Scientist: The target is a DUF7330 domain-containing protein from Moniliophthora roreri, possibly just one domain of it: MQTITKLKDRVKSWRRGSVSQTSVTRASNKASTKTNHVRLHRETGDIKEEFCIDPSREDIRLLAEGHEDSEGDRPKNLDIKAKDGNVELSVDLFLYSSFATPPIVMDVQSEKGSVSMELDAPNTLMSAALTLNIHALKEVKLKVPNHRAGLLKVSAGEVVVKGSLEKNISIISEYEGKRKYLIGDWCEGQRLDVYNIQVQEGNVNIQFIDEHGHAGGGVLIVV

The starting design is a 64-residue minibinder: SERIRKTLRTFRRFLSRIRRKYRRSGNSAARRRQARQLFEIFIDDDNEELNRALRREYNEFLRQ

Folding the sequences together gives this model.
Amino acid sequence: MQTITKLKDRVKSWRRGSVSQTSVTRASNKASTKTNHVRLHRETGDIKEEFCIDPSREDIRLLAEGHEDSEGDRPKNLDIKAKDGNVELSVDLFLYSSFATPPIVMDVQSEKGSVSMELDAPNTLMSAALTLNIHALKEVKLKVPNHRAGLLKVSAGEVVVKGSLEKNISIISEYEGKRKYLIGDWCEGQRLDVYNIQVQEGNVNIQFIDEHGHAGGGVLIVV
Amino acid sequence: SERIRKTLRTFRRFLSRIRRKYRRSGNSAARRRQARQLFEIFIDDDNEELNRALRREYNEFLRQ
């Protein structure tokens, strides 16, 4: 029996509208399960999950119960909200040529806690740009894809940049507690990822996803 | 207004990078597209004074 064959069959099932069942069954195996839309809202307790997002799928969204989509709005590729708990995510994006890919939108929120997220995406040559919105009360720790240009908008106490990202980030502006940075080489005509981060009481720590802790000292960027 | 001046200096610096990148090729369409992207990066919905200054710098760049 071929494990790869089984995985391909399940992926085909997703394309036929069996998304919710397939996605739930294989959440623990990143290589075997892909979905286009994930929504998980939790009033109590932490969220600790790993997702594989493939925007090329025509699959039906995975929806947490109790939410109606806005009419005319495109569903988000990732919509994670914890009310009382912390959020810890590992997300792999499978992005293809941007000529037909709709915008990638991801929202992650912890109303009373912290957010820790690792986001991996392919090299920009073959991919669409993404928007990631994070809201947290206490703290955000974010690992972003290497080799992708990005615009970082932050409202927080301090922004701590770690590792090789320190050498690949530029300050654009600081207004009324809002900060903008550019990540990577954006003047090459490539699309920019957008990271919108809001932390009410704490700091943001950010680095590239492939960073080892030994190589990176943090750089404190204070307004 | 000091923060606006700092942002405008940064904007001009990046516009200069765009000009240098496309000086040899003469590809004015790519140059204009990149400059528009830069302008959109710098626009701040909450700061009309900054946006007016950015638009003046952007339009000046396009006239060359």
């Amino acid at each position: 029996m071929q494990t790869i064959t089984k995985l391909k069959d399940r992926v085909k099932s997703w394309r036929r509208g069996s998304v919710s069942q397939t996605s739930v069954t294989r959440a623990s195996n990143k290589a075997s399960t892909k979905t286009n839309h994930v929504r998980l809202h939790r009033e109590t307790g932490d969220i600790k999950e790993e997702f594989c997002i493939d925007p090329s799928r025509e699959d039906i969204r995975l929806l947490a119960e109790g939410h109606e989509d806005s009419e005319g709005d495109r569903p988000k590729n990732l919509d994670i909200k914890a009310k009382d708990g912390n959020v810890e995510l590992s997300v792999d994006l499978f992005l293809y040529s941007s000529f037909a890919t709709p915008p990638i939108v991801m929202d992650v929120q912890s109303e009373k806690g912290s957010v820790s997220m690792e986001l991996d995406a392919p090299n920009t040559l073959m991919s669409a740009a993404l928007t990631l919105n994070i809201h947290a009360l206490k703290e955000v720790k974010l690992k972003v894809p290497n080799h992708r240009a990005g615009l970082l908008k932050v409202s927080a106490g301090e922004v701590v940049v770690k590792g090789s990202l320190e050498k690949n980030i530029s300050i654009i502006s600081e207004y009324e507690g809002k900060r903008k940075y550019l990540i990577g080489d954006w003047c090459e005509g490539q699309r920019l990822d957008v990271y919108n981060i809001q932390v009410q009481e704490g700091n943001v720590n950010i680095q590239f996803i492939d960073e080892h802790g030994h190589a990176g000292g943090g750089v404190l960027i204070v307004v | 207004s000091e923060r606006i001046r700092k942002t405008l200096r940064t904007f001009r610096r990046f516009l200069s990078r765009i000009r240098r990148k496309y000086r040899r090729s003469g590809n004015s369409a790519a140059r204009r597209r990149q400059a528009r992207q830069l302008f959109e990066i710098f626009i701040d919905d909450d700061n009309e004074e900054l946006n007016r200054a950015l638009r003046r710098e952007y339009n000046e760049f396009l006239r060359q």

Where does it sit?

Colleague: On strands carrying the target's L151, S170 to S173, Y175, K180 and L182, and on loops carrying W186 to G189 and L192. Residues numbered above 64 always belong to the target, the rest to the binder, which docks mainly through its first two helices. All structures and effects here are model predictions, plausible but unverified by measurement.

Scientist: Would T7E, in the first helix, make the binder better?

Colleague: Probably, yes. T7 only grazes I172 and S173, whereas glutamate packs against S173. A longer polar side chain seems to suit that small polar neighbour. The edit is kept.

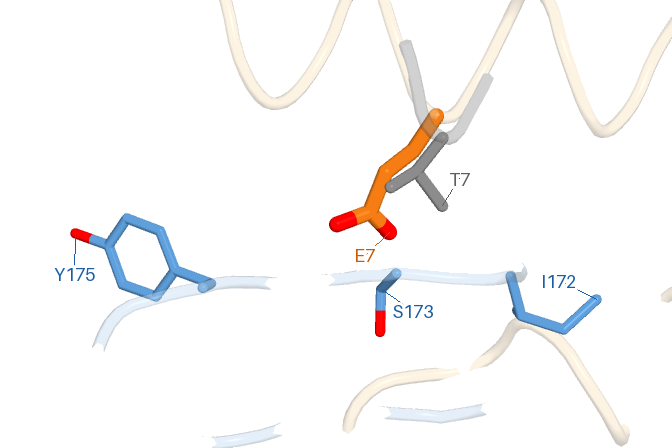
T7E near target I172, S173 and Y175, with the old side chain gray, the new one orange and target residues blue. Dashes in these pictures mark polar contacts in a single prediction; the discussion ignores those that don't recur across predictions.

Scientist: How would you characterise the impact of K21R on the bound state?

Colleague: It is predicted to be about as stable as with the best design so far. K21, in the first helix, skims W186, C187 and E188. Arginine hydrogen-bonds to the W186 backbone, but Q34 loses its own bond there, so the changes may cancel. Lysine stays.

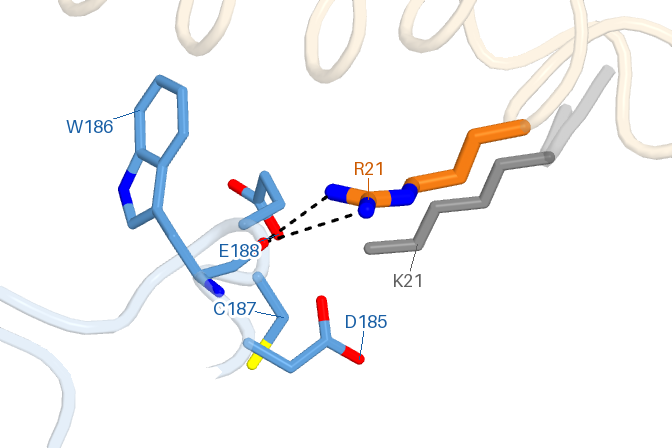
K21R with target D185, W186, C187 and E188.

Scientist: What happens to binding with Q37R, in the second helix?

Colleague: It likely goes down. Q37 packs against W186, while arginine only brushes it and Q190 to L192. I41 gains contact with L151, but Q34 loses its bond to the W186 backbone. A looser hold on that tryptophan may be the cost, and the edit is dropped.

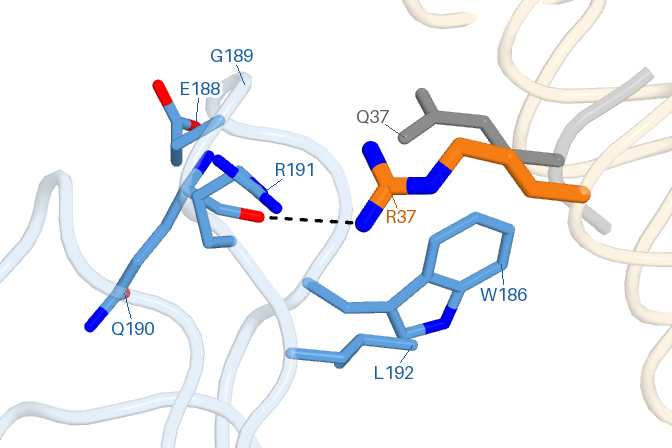
Q37R with target W186 and E188 to L192.

Scientist: Would E7V improve the binder?

Colleague: Probably not; it looks worse. Valine packs on I172 instead of S173. Like the original threonine, it is short and branched near the backbone, and may lack the reach for S173. E7 stays.

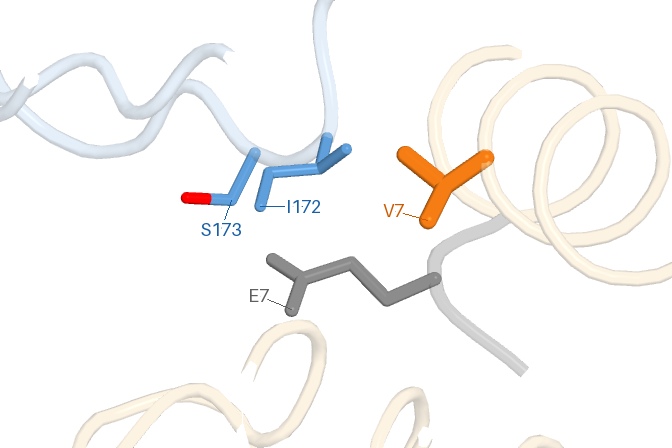
E7V with target I172 and S173.

Scientist: What does T10N, in the first helix, do to the bound state?

Colleague: It is predicted to stabilise it. T10 hardly meets I171, whereas asparagine hydrogen-bonds to the I172 backbone. An amide is well suited to a strand's exposed backbone groups, which plausibly outweighs I41 losing contact with L192. N10 joins E7 in the best design so far.

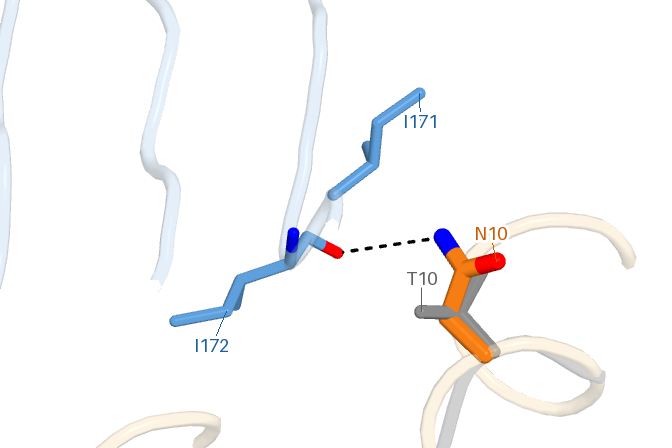
T10N with target I171 and I172, the old binder laid onto the new pose.

Scientist: What happens to binding with R3I, Y22W and Q37L together?

Colleague: It likely falls. In the first helix, I3 packs on Y175 as arginine does, and W22 grazes C187 rather than E188. L37 packs on L192 in place of W186. Q34 shifts from W186 to C187, while E7 gains Y175 and F14 gains W186. The second helix's weaker contact with W186 may matter, but no single edit can be blamed. None is kept.

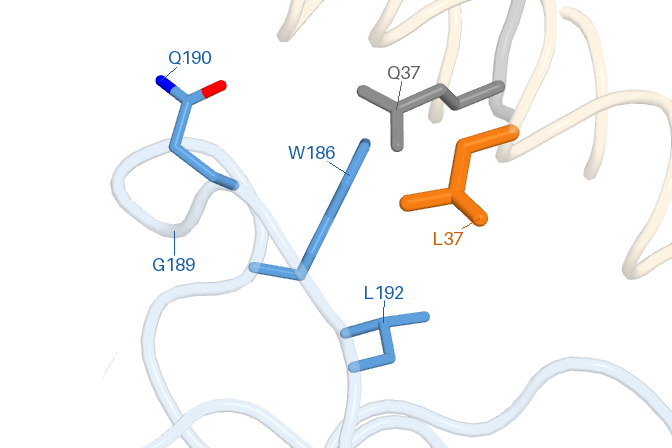
Q37L with target W186, G189, Q190 and L192.

Scientist: Would F42Y, in the second helix, help?

Colleague: Probably not; it looks far worse. Either ring packs on I172, and Y22 even gains contact with E188, so the contacts don't explain it. Perhaps the added hydroxyl is poorly accommodated beside a hydrophobic side chain. F42 stays.

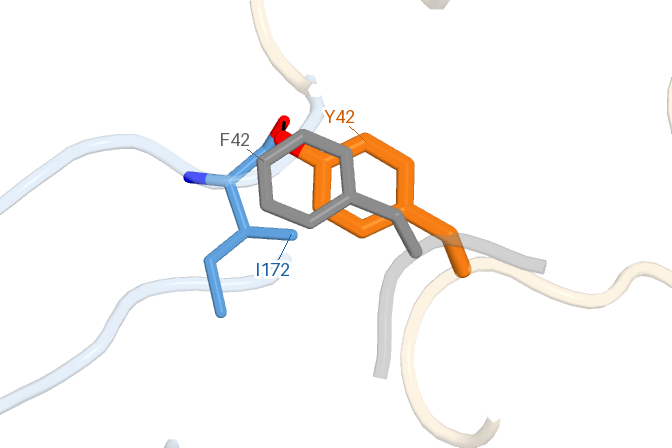
F42Y with target I172.

Scientist: How does I41L, next door, affect the bound state?

Colleague: It looks unaltered in the prediction. Leucine keeps the backbone hydrogen bond to K180 and the packing on W186, and trades I172 for L192. That seems an even hydrophobic exchange, and I41 remains.

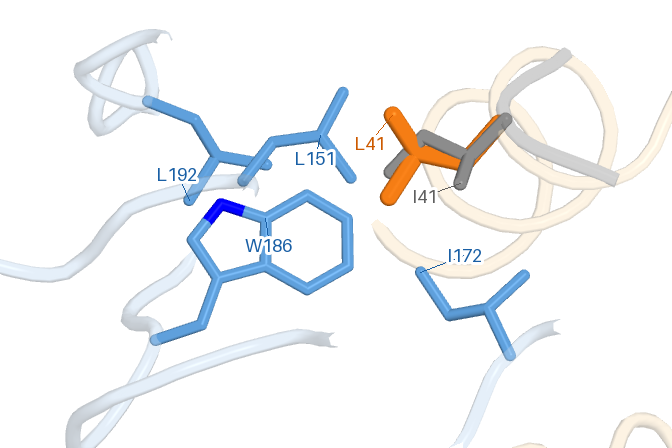
I41L with target L151, I172, W186 and L192.

Scientist: What happens to binding with E7A, K21R and A30D?

Colleague: It likely drops sharply, and the model cannot place the binder reliably. Beforehand, E7 packs on S173, K21 bonds to the W186 backbone, and A30, in the second helix, rests against E188. Alanine may be too short at 7, and aspartate could repel E188, but neither is tested alone. All three are discarded.

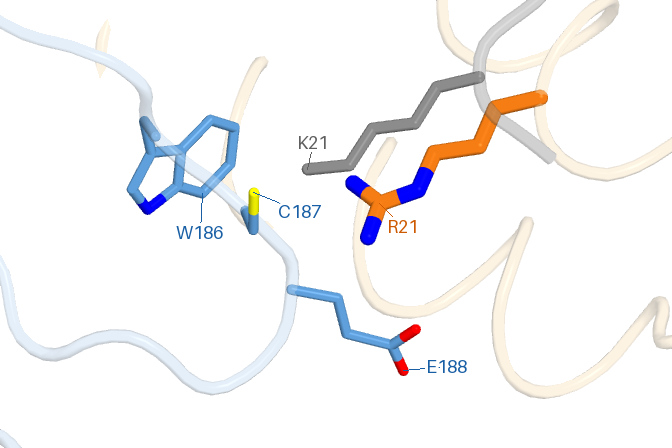
K21R with target W186, C187 and E188.

Scientist: Would R17T, in the first helix, be an improvement?

Colleague: Probably not; it looks unchanged. Arginine hydrogen-bonds to S170, while threonine makes no lasting contact, and Y22 picks up E188. The S170 bond appears dispensable, though R17 is retained.

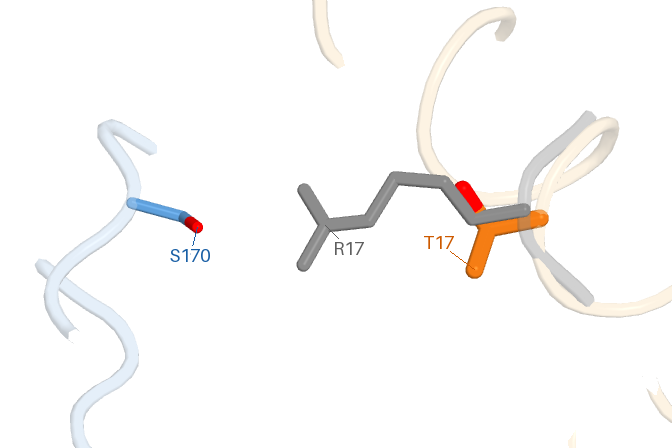
R17T with target S170.

Scientist: What is the impact of L38I, in the second helix, on the bound state?

Colleague: The model has it stabilised. Both side chains pack on W186, and Q34 stops packing there, so the contacts offer no clear reason. Isoleucine's branching may simply fit the tryptophan better. I38 is carried forward.

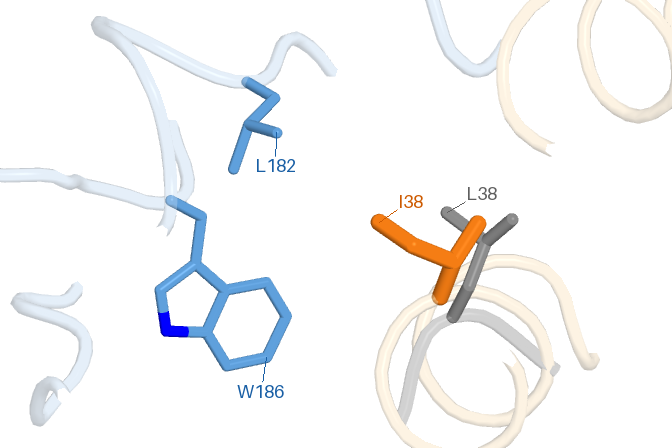
L38I with target L182 and W186.

Scientist: What happens to binding with F14Y, in the first helix?

Colleague: It likely goes down a long way. F14 packs across S170, I172 and L182. Tyrosine keeps L182 and hydrogen-bonds to S170, but leaves I172. N10 loses its bond to the I172 backbone, R17 its bond to S170, and R33 its contact with E188. Accommodating the hydroxyl seems to disturb the surrounding fit, so F14 stays.

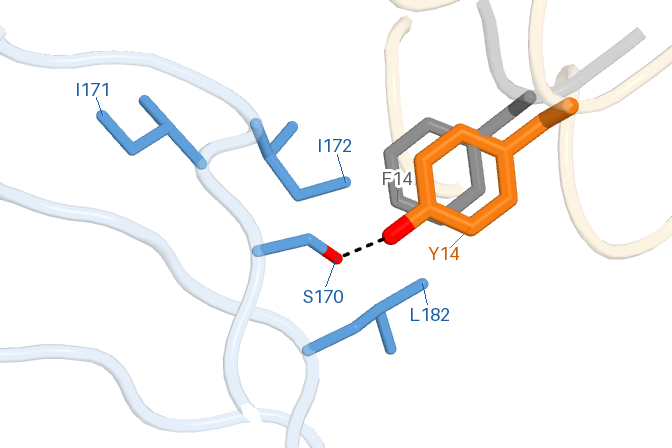
F14Y with target S170, I171, I172 and L182.

Scientist: Would F11L, Q37R and I41L together make the binder better?

Colleague: Probably, yes. Position 11, in the first helix, has no stable target contact either way. R37 packs on W186 as glutamine does. L41 keeps I172, W186 and the backbone bond to K180, and adds L151, while A30 and R33 stop packing on E188. Alone in earlier designs, Q37R looks worse and I41L neutral, so context seems to matter and no single edit earns the credit. All three enter the best design so far.

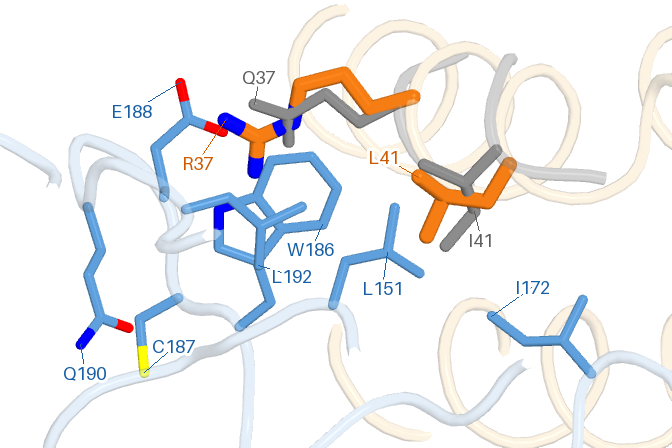
I41L and Q37R with target L151, I172, W186, C187, E188, Q190 and L192.

Scientist: How does F42Y affect the bound state in this design?

Colleague: It is predicted to destabilise it. The ring still packs on I172, and R37 gains E188, but N10 loses its bond to the I172 backbone. Again the hydroxyl seems unwelcome, and phenylalanine is kept.

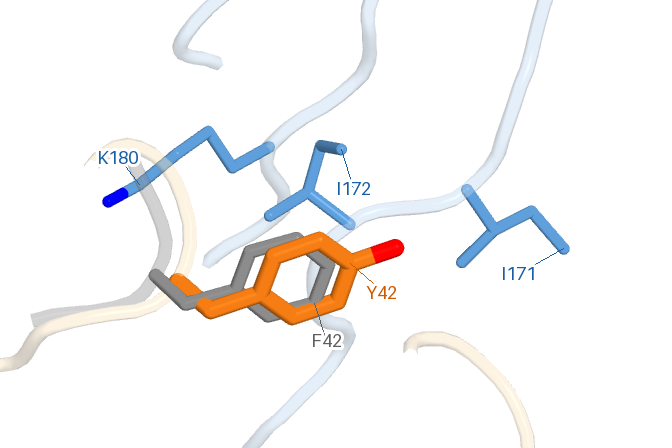
F42Y with target I171, I172 and K180.

Scientist: What happens to binding with E7Q, N10D and I43N?

Colleague: It likely falls steeply. Q7 still packs on S173, and position 43, in the loop after the second helix, only skims K180 with either residue. D10 gives up asparagine's packing on I171 and its bond to the I172 backbone. Aspartate cannot donate a hydrogen bond to a backbone carbonyl, which makes it a suspect, though this step doesn't isolate it. None is adopted.

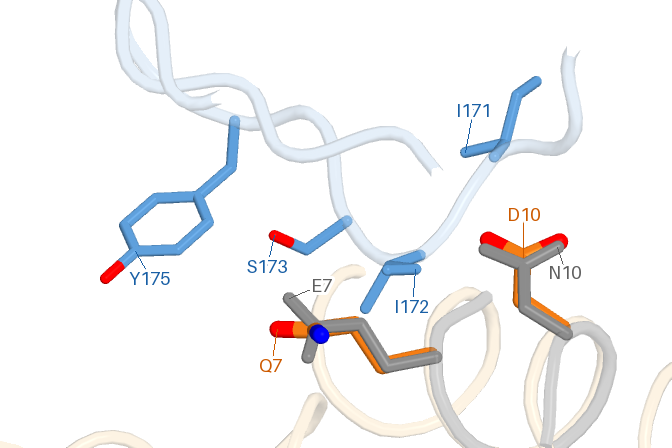
E7Q and N10D with target I171, I172, S173 and Y175.

Scientist: Would K21R help the present design?

Colleague: Probably not; it looks unchanged. Lysine brushes W186 and C187, and arginine forms a salt bridge with D185. Exposed charge pairs often gain little because they compete with water, which may apply here. K21 stays.

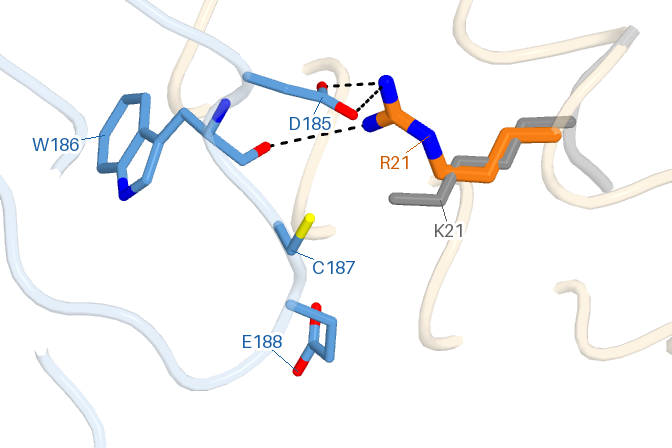
K21R with target D185, W186, C187 and E188.

Scientist: How would you characterise the impact of D44K, in the loop after the second helix?

Colleague: The bound state is predicted to be strongly destabilised. D44 has no persistent target contact, but lysine puts a positive charge close to K180. Repulsion is a reasonable explanation, particularly beside the binder's backbone bond to that residue. D44 is retained.

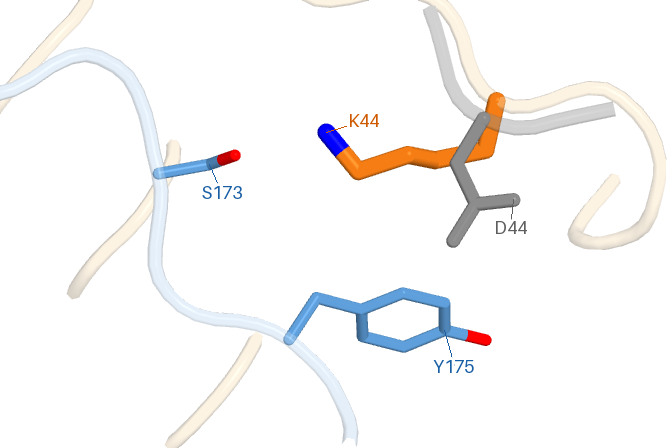
D44K with target S173 and Y175.

Scientist: What happens to binding with R55E, in the third helix?

Colleague: It likely stays put. Neither residue makes lasting contact with the target, so this charge reversal is probably too distant to matter. R55 remains.

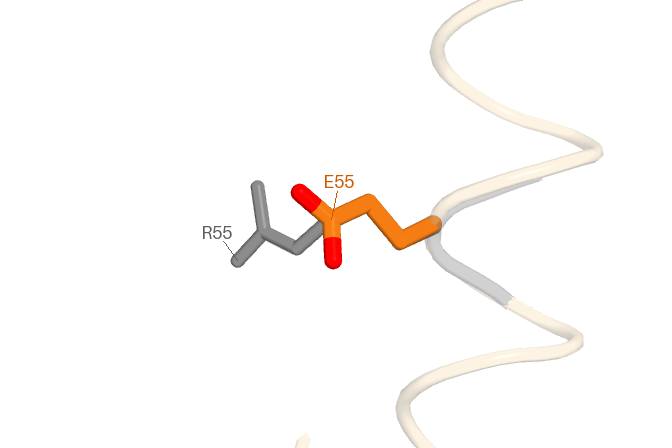
R55E, with no target residue close enough to be drawn.

Scientist: Which design comes out best overall?

Colleague: The one carrying T7E, T10N, F11L, Q37R, L38I and I41L. It is predicted to bind far better than the start, with a confidently modelled interface. Its sequence is: SERIRKELRNLRRFLSRIRRKYRRSGNSAARRRQARRIFELFIDDDNEELNRALRREYNEFLRQ

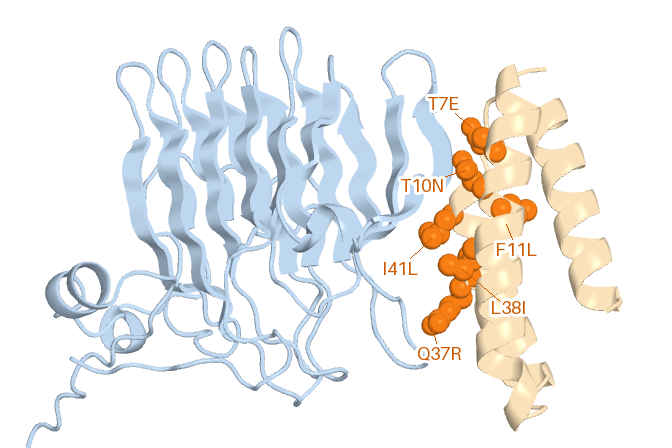
The final complex, with the target pale blue, the binder pale orange and side chains that differ from the start as orange spheres.

Scientist: So what does this target want from a binder?

Colleague: The predictions favor a hydrophobic centre around the target's I172 and W186. That means phenylalanine at 14, covering S170, I172 and L182, and at 42, against I172. Isoleucine at 38 sits on W186, and an aliphatic residue at 41 does too, with its backbone bonded to K180. Leucine there also reaches L151 in the final design.

Around that centre, they favor glutamate at 7 against S173 and asparagine at 10 bonding to the I172 backbone. R3 lies on Y175, Q34 bonds to the W186 backbone and R33 pairs with E188, though none is tested alone. Arginine at 37 appears useful only in a setting where it packs on W186.

Positions 17, 21 and 55 look tolerant of the swaps tried. The predictions argue against tyrosine at 14 or 42, short branched side chains at 7, and a positive charge at 44 beside the target's K180.